# Mutating an antibody Fv against the YopX protein

Our target was the YopX protein: MREILFRGKCRKSGRWIYGDLLKHGENDYSIYEEGKAYSIPVREETIGQYIGFKDYDGNRIFEGDIIKVSRKSKCGFGDIYGLVVAEWDSKQRAFVLLPSDDYFDDIRMIAVVNNKYNNPDLYKEVIA

Our starting antibody Fv, with its heavy and light chains each numbered sequentially, was: VH: DVQLQQSGAELVRPGASVKLSCKASGYTFTDYEMHWVKQTPVHGLEWIGAIDPEDGETAYSQKFKGKATKTADKSSSTAYMELRSLTSEDSAVYYCTIKPPGGDRLPYWGQGTLVTVSS VL: DIVMTQSPKSMSMSVGERVTLSCKASENALFYVSWYQQKPEQSPKLLIYGDSKRFTGVPDRFTGSGSATDFTLTLSSVQAEDLADYYCGQIYSLPYTFGAGTKLELK

Structure prediction before any mutation:
């Protein structure tokens, strides 16, 4: 079974909560952490889904994560490095790595380095 | 367990050549780039160049073009670096190190090979 | 070429003190800065990679921090076995480059 997991920032503290997403009503969401008897209200705009891939350190990659990536150069020695953001694309009905690029075949997702909520300036630089 | 076993110390005369080896074990030899680093008290750690054992592609620091030649033998999982036209400035410890898939760290280094060039 | 500049050149300290070593890159290395420890007659050993990630087996008293071009290695409580040379380096852009090192000594 595909692993289904969500995150969101705690409404009060701003720490990331990971687990099962519950919608209680309009603009009223919470997340159950595994092993907890209660859910925690989260900031709706920060809710993101696990995209089904892990980085090389075993960290789950979520929507909004900024990821250090590489692929092998097709010309000469070495790798091509970059930063991308994991996002849902409604047109493709899939999670994608932005900026969108034809050269993402054989991409390696090396490390989550931040996310667009914790570092919006880096996010803007990556997608610009 | 990843291991990089380098060849033993060399005492050579100026003008000669030396061929250093780095034998790899504990990983798939062709998956990782092999990098070479020179260390001296004067210049510290200096990157010399690298070879990708899978396709034989190389890169060299401009400073070491013409001085160093790198090869790799897939069948023995061994990388080589030949240093030619040796001078006293080539006296150094030479390390091999690898860059595994993921490319953001150099976690494993050989023990180093001391090359001493003396007249 | 990206120039890696380390400071101080050396320092002396007592066991248990907090140490901060500095490394500055001439260009952004985009999360490809590493710190290495080297003891006499030994090869460099990786301590920190990706600017701030601790390599396997490295004690938690070693902390890498910094961003873009300014990086620090902090030892929260220096131990006798931490006496060594410390190097920062970048593996973002060829040629790979290293700082000149900081020598850490006991008083």
């Amino acid at each position: 079974m595909r692993e289904i997991l969500f995150r969101g920032k705690c409404r009060k503290s701003g720490r990331w909560i990971y687990g099962d997403l519950l919608k209680h009503g309009e603009n009223d969401y919470s997340i159950y952490e595994e092993g907890k008897a209660y859910s925690i209200p989260v900031r709706e705009e920060t809710i993101g889904q696990y995209i089904g891939f892990k980085d090389y350190d075993g960290n789950r990659i979520f929507e909004g994560d900024i990821i250090k990536v590489s692929r092998k150069s097709k010309c000469g020695f070495g790798d091509i490095y970059g930063l991308v953001v994991a996002e849902w694309d409604s047109k493709q009905r899939a999670f994608v790595l932005l900026p969108s690029d034809d050269y993402f075949d054989d991409i390696r997702m090396i490390a989550v380095v931040n996310n667009k909520y914790n570092n919006p300036d880096l996010y803007k630089e990556v997608i610009a | 367990d990843v291991q990089l076993q380098q060849s033993g110390a060399e005492l050579v005369r100026p003008g000669a050549s030396v061929k250093l080896s780095c034998k790899a074990s504990g990983y798939t030899f062709t998956d990782y780039e092999m990098h070479w680093v020179k260390q001296t008290p004067v210049h510290g750690l200096e990157w010399i160049g690298a070879i990708d054992p899978e396709d034989g592609e190389t890169a060299y620091s401009q400073k070491f073009k013409g001085k160093a030649t790198k090869t790799a033998d897939k069948s023995s999982s061994t990388a080589y670096m030949e240093l030619r036209s040796l001078t006293s400035e080539d006296s150094a410890v030479y390390y091999c190190t690898i860059k595994p898939p993921g490319g953001d760290r150099l976690p494993y280094w050989g023990q180093g090979t001391l090359v001493t060039v003396s007249s | 070429d990206i120039v890696m500049t380390q400071s101080p050149k050396s320092m002396s300290m007592s066991v248990g003190e907090r140490v901060t070593l500095s490394c500055k890159a001439s260009e952004n290395a985009l999360f490809y800065v590493s710190w290495y420890q080297q003891k006499p007659e030994q090869s460099p050993k990786l301590l920190i990679y990706g600017d701030s990630k601790r390599f396997t087996g490295v004690p938690d008293r070693f902390t890498g921090s910094g961003s873009a071009t300014d990086f620090t290695l902090t030892l929260s409580s220096v131990q006798a076995e931490d006496l060594a040379d410390y190097y920062c380096g970048q593996i973002y852009s060829l040629p790979y480059t290293f700082g000149a090192g900081t020598k850490l000594e006991l008083k």

Every structure and outcome that follows was predicted by computation, and none was measured.

## 1. Heavy A59→L and light L94→V

We began with heavy A59→L and light L94→V, where both original residues rested against target F77. The mutant was predicted to bind less avidly than the starting design, which remained our incumbent, the best so far.

Heavy L59 still met F77, but light V94 and heavy H35 lost hold of it. Disturbed packing around that ring may have outweighed a new salt bridge from heavy K99 to target D79.

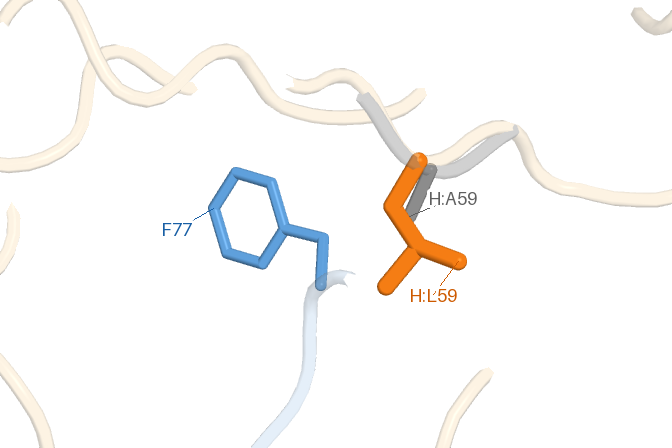
Heavy A59→L beside target F77, with the old binder laid onto the new pose: old side chain gray, new orange, target blue. Only one of the repeated predictions is pictured each time, with dashes for its possible hydrogen bonds; the discussion ignores those that don't recur across predictions.

## 2. Heavy P100→K and P101→R

Next came heavy P100→K and P101→R, in CDR-H3. P100 had no lasting contact, and P101 only grazed target Y56. The pair was predicted to make a tighter binder, and this became the incumbent.

K100 now lay against Y56, while R101 made a backbone hydrogen bond to it and touched target R108 despite their like charges. Proline restricts the backbone and lacks an amide hydrogen, so replacing it plausibly helped the loop settle.

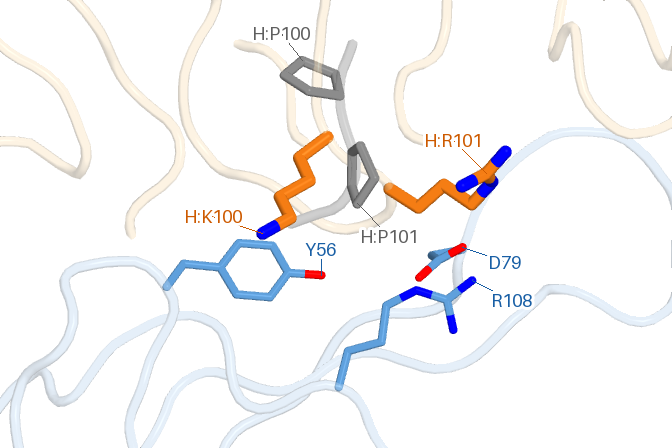
Heavy P100→K and P101→R with target Y56, D79 and R108.

## 3. Heavy D52→Y and light G50→E

This mutant combined heavy D52→Y, at a contact with target F77, and light G50→E, where glycine brushed target K68. It was expected to bind far worse than the incumbent, and was dropped.

No reliable pose emerged, so contacts could not tell us why. Both side chains grew, which made crowding one possibility.

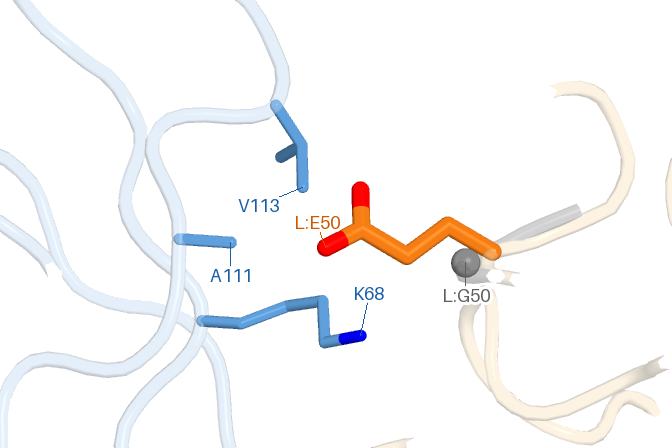
Light G50→E with target K68, A111 and V113.

## 4. Heavy G102→F

Heavy G102 skimmed target Y56, S70, D79, Y81, R108 and I110. What would G102→F do among so many neighbours? Predicted affinity fell sharply, and the incumbent stayed.

Again the pose was too uncertain to read. Perhaps the loop, in these surroundings, could not accommodate a ring.

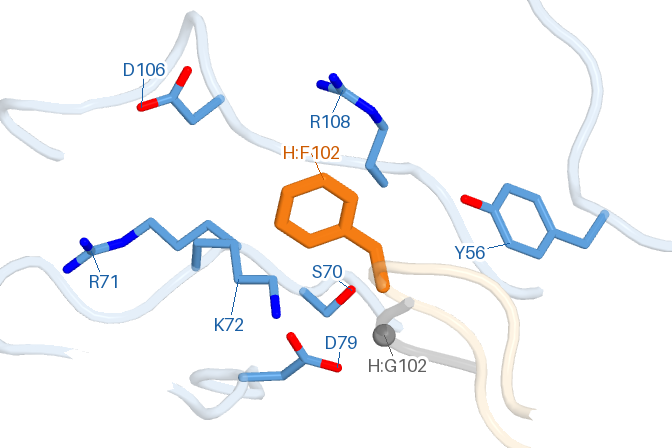
Heavy G102→F with target Y56, S70, R71, K72, D79, D106 and R108.

## 5. Heavy G102→F, light Y32→L and S52→F

Heavy G102→F returned, now with light Y32→L and S52→F. Light Y32 had leaned on target K68 and Y81, while S52 had no steady partner. This mutant was expected to bind more avidly than the incumbent, and replaced it.

Heavy F102 nestled against target Y56, S70, R71, K72 and R108, with a backbone hydrogen bond to D79. Heavy D52 and K99 gained salt bridges to target K72 and D79, respectively. Light L32 kept the tyrosine's partners, and light F52 scarcely reached target V113.

So the same phenylalanine fared very differently in new company. A smaller residue at light 32 may have given the complex room to adjust, although neither light mutation was tried alone.

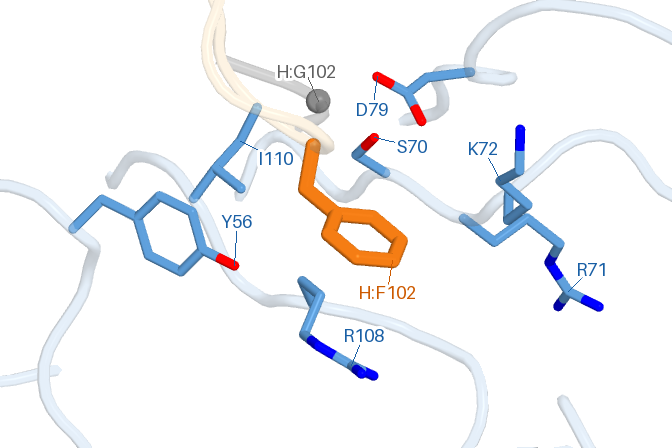
Heavy G102→F with target Y56, S70, R71, K72, D79, R108 and I110.

## 6. Heavy G103→Y

Next door, heavy G103→Y replaced a glycine that made a backbone hydrogen bond to target Y81. The mutation was predicted to tighten binding, and it was carried forward.

Y103 kept that bond and took over the contact with target Y56 from heavy F102. Here we could credit a single mutation, presumably because it laid a ring against Y56 without sacrificing the backbone bond.

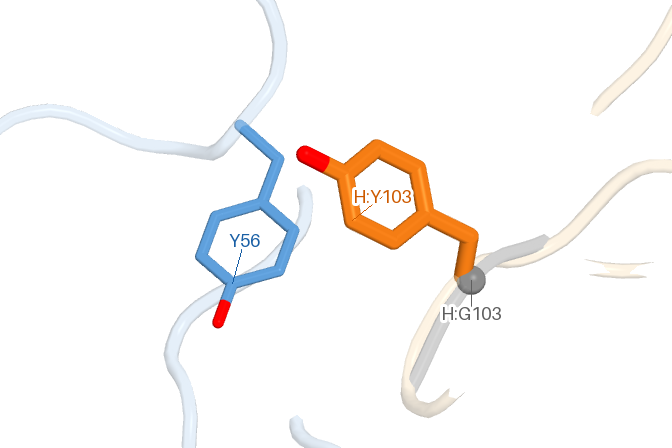
Heavy G103→Y with target Y56.

## 7. Heavy F102→G and Y103→G

Heavy F102→G and Y103→G removed both rings, one from target S70, R71, K72 and R108, the other from target Y56. The mutant was predicted to bind worse than the incumbent, so the rings stayed.

The backbone hydrogen bonds to target S70, D79 and Y81 survived, but the packing vanished. That suggested the side chains contributed something the backbone could not supply.

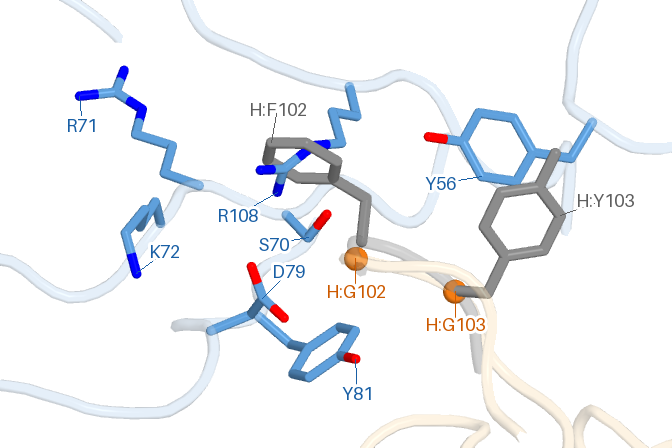
Heavy F102→G and Y103→G with target Y56, S70, R71, K72, D79, Y81 and R108.

## 8. Light F31→Y and L32→Y

In CDR-L1, light F31 touched target K68, L83, V113 and L122, while light L32 touched K68 and Y81. Following F31→Y and L32→Y, computed affinity dropped far below the incumbent's.

Y31 kept a backbone hydrogen bond to K68 but stopped packing against it, and light L30 came away from target Y81 and G82. A hydroxyl may have suited the greasy patch poorly. Alternatively, light Y32 may have been a poor companion for heavy F102, as mutant 4 had hinted.

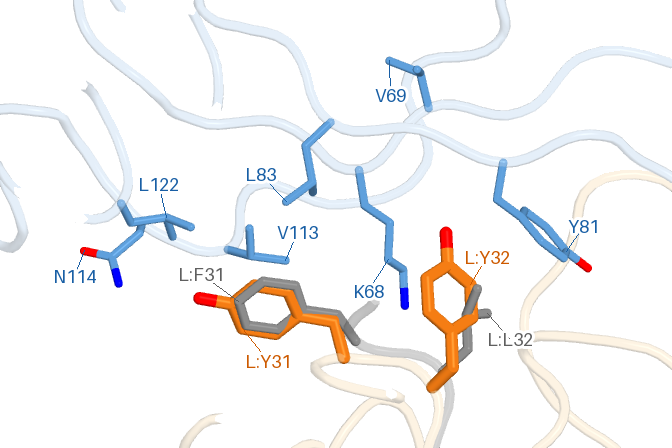
Light F31→Y and L32→Y with target K68, Y81, L83, V113 and L122.

## 9. Heavy I51→L and K100→F, light L32→I

Heavy I51→L and K100→F changed residues that only grazed target F77 and D79, respectively, while light L32→I changed the contact with target K68 and Y81. The mutant was predicted to bind much less avidly than the incumbent.

Both heavy positions remained marginal, but light I32 lost Y81 and heavy H35 lost F77. Isoleucine branches closer to the backbone than leucine and may have fitted poorly, though the heavy mutations could have shared the blame.

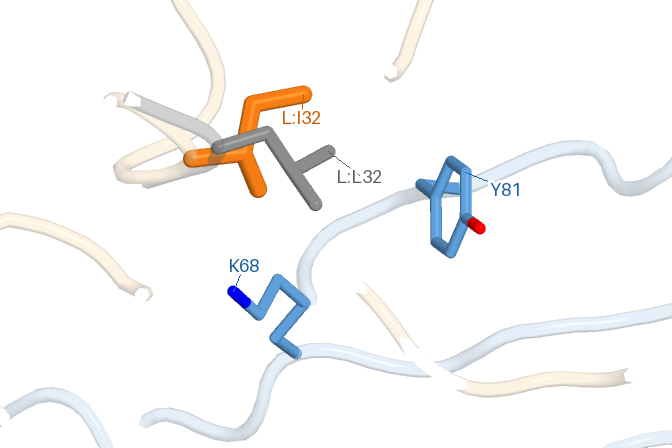
Light L32→I with target K68 and Y81.

## 10. Heavy A50→L and F102→L

Heavy A50 sat against target F77, and heavy F102 against target S70, R71, K72 and R108. A50→L with F102→L was expected to make a far looser binder than the incumbent.

L102 retained those partners, whereas heavy L50, E33 and H35 all lost F77, and heavy D52 lost its salt bridge to K72. The pattern pointed toward too much bulk at position 50, without isolating it.

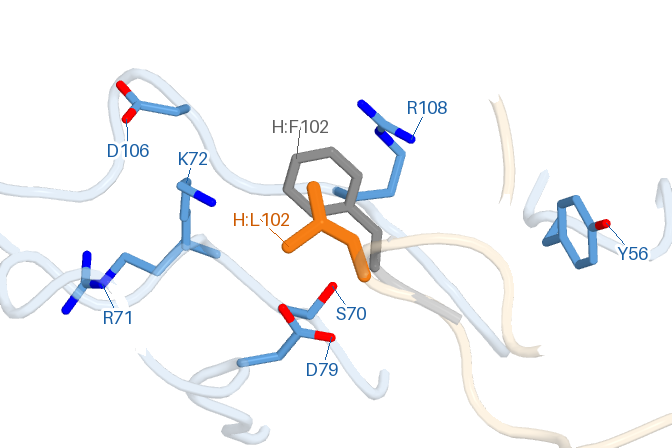
Heavy F102→L with target Y56, S70, R71, K72, D79, D106 and R108.

## 11. Heavy Y103→D and light L32→V

Heavy Y103→D put an acid where a ring had met target Y56, and light L32→V shortened the side chain against target K68 and Y81. Relative to the incumbent, this mutant was predicted to bind worse.

D103 still reached Y56 and kept its backbone bond, but V32 lost K68, and heavy H35 lost target F77. The smaller side chains plausibly covered the target less well.

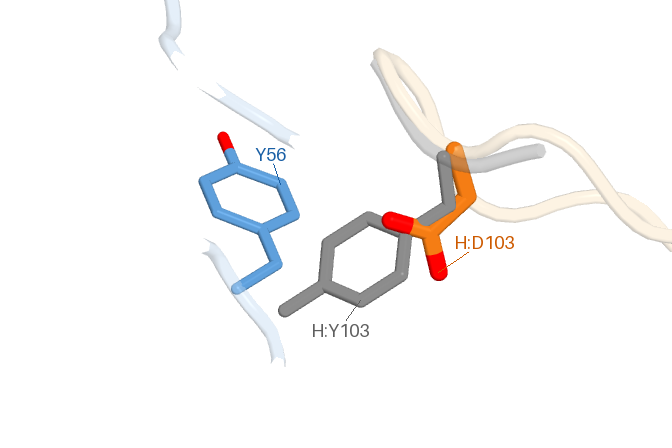
Heavy Y103→D with target Y56.

## 12. Heavy E57→G, Y103→F and D104→Y

Here we had heavy E57→G, Y103→F and D104→Y. E57 had touched target F77, Y103 had touched target Y56, and D104 had formed a salt bridge with target K68 beside I110. Modelled affinity decreased steeply from the incumbent's.

Y104 hydrogen-bonded to target D57 and reached A111, but gave up the salt bridge. G57 hardly met F77, while F103 kept the tyrosine's contacts. The lost charge pair and thinner packing around F77 seemed the likeliest costs.

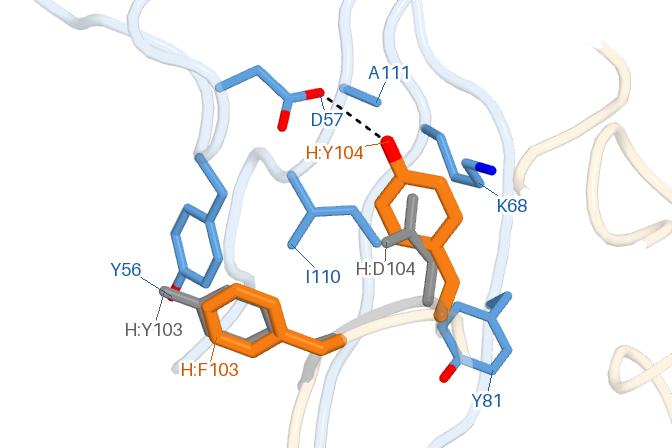
Heavy D104→Y and Y103→F with target Y56, D57, K68, Y81, I110 and A111.

## 13. Light N28→D, L32→F and Y92→D

Light N28 had no stable contact, light L32 met target K68 and Y81, and light Y92 also met Y81. The mutant carrying N28→D, L32→F and Y92→D was expected to bind less avidly than the incumbent.

F32 kept its partners, but D28 lay near the like charge of target E125, D92 barely reached Y81, and light L30 lost that ring. Repulsion and reduced packing may both have mattered.

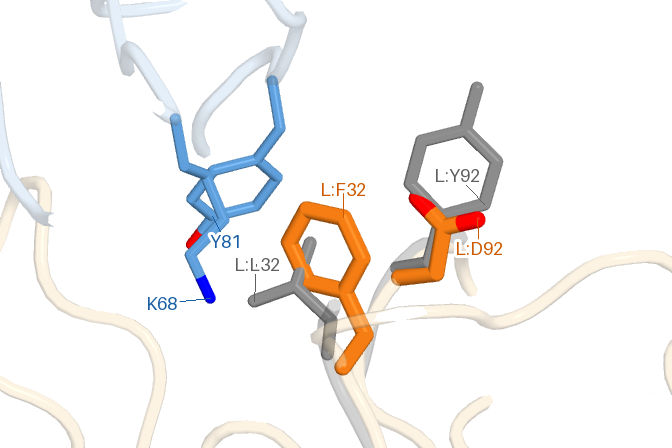
Light L32→F and Y92→D with target K68 and Y81.

## 14. Heavy F102→Q and light F31→W

Heavy F102→Q replaced the ring against target S70, R71, K72 and R108, while light F31→W enlarged the one against target K68, L83, V113 and L122. Together they were predicted to leave a much looser binder than the incumbent.

Q102 added hydrogen bonds to the backbone of target S70 and D106, but no longer lay against R71 or K72. Those bonds perhaps failed to repay the cost of burying a polar group. W31 kept the same partners, although its bulk could also have hurt.

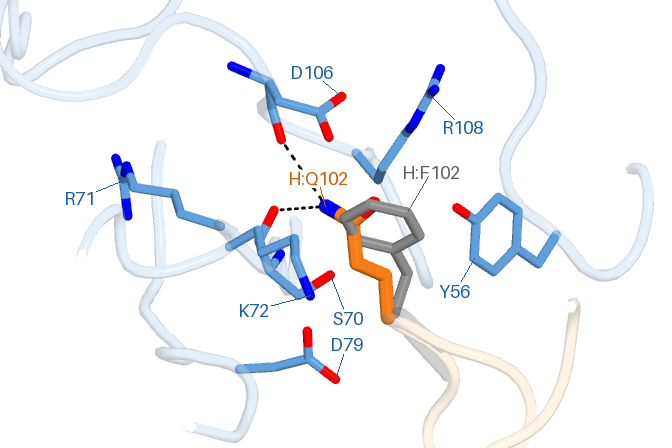
Heavy F102→Q with target Y56, S70, R71, K72, D79, D106 and R108.

## 15. Light L94→E

Light L94→E introduced a charge in CDR-L3, where leucine now only brushed target F77. The mutant was expected to bind about the same as the incumbent, which we kept.

E94 likewise just skimmed F77, and light Y92 lost its contact with target Y81. The position was apparently peripheral enough to tolerate an acid.

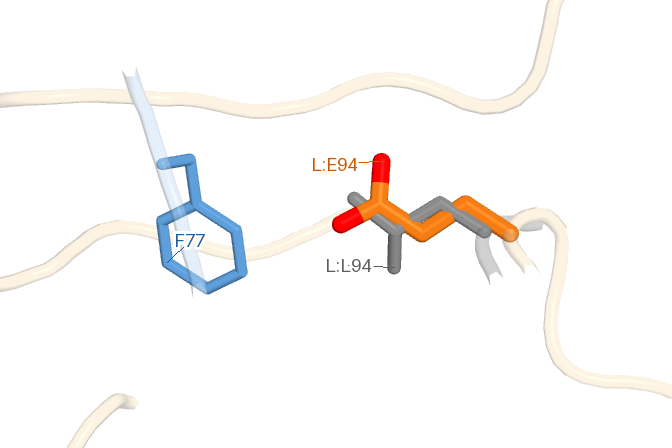
Light L94→E with target F77.

## The resulting design and its lessons

The best design was mutant 6, predicted to bind far better than the start. It carried heavy P100→K, P101→R, G102→F and G103→Y, with light Y32→L and S52→F.

Its sequence was: VH: DVQLQQSGAELVRPGASVKLSCKASGYTFTDYEMHWVKQTPVHGLEWIGAIDPEDGETAYSQKFKGKATKTADKSSSTAYMELRSLTSEDSAVYYCTIKKRFYDRLPYWGQGTLVTVSS VL: DIVMTQSPKSMSMSVGERVTLSCKASENALFLVSWYQQKPEQSPKLLIYGDFKRFTGVPDRFTGSGSATDFTLTLSSVQAEDLADYYCGQIYSLPYTFGAGTKLELK

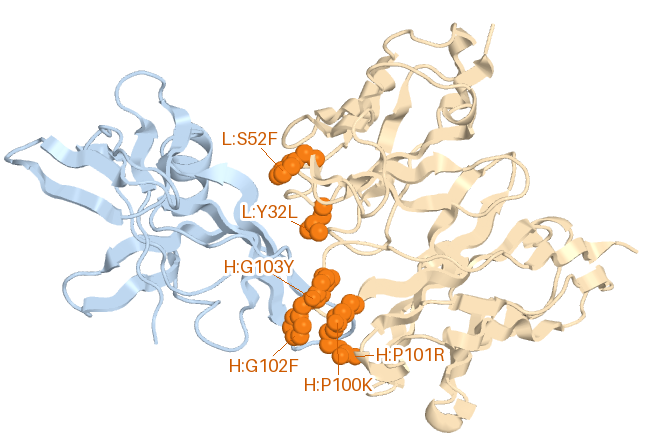
The whole final complex, with the target pale blue, the binder pale orange and side chains that differ from the start as orange spheres.

So what did this target want? In CDR-H3, the predictions favored rings on a hydrogen-bonded backbone: heavy F102 against target S70, R71, K72 and R108, and heavy Y103 against target Y56. F102 entered successfully only alongside light L32 and F52.

On the light chain, they favored phenylalanine at 31 against target L83, V113 and L122, and leucine at 32 spanning target K68 and Y81. Around target F77, they favored small alanines at heavy 50 and 59, with heavy H35 in contact. The preferred design also paired charges: heavy D52 and D55 with target K72, heavy K99 with target D79, heavy D104 with target K68, and heavy R105 and light K53 with target D57.

The predictions argued against crowding target F77, enlarging light 31, placing isoleucine or valine at light 32, trading the CDR-H3 rings for small or polar residues, and giving up the acid at heavy 104. Those warnings came from combined mutations, so each applied most securely to the combination we saw.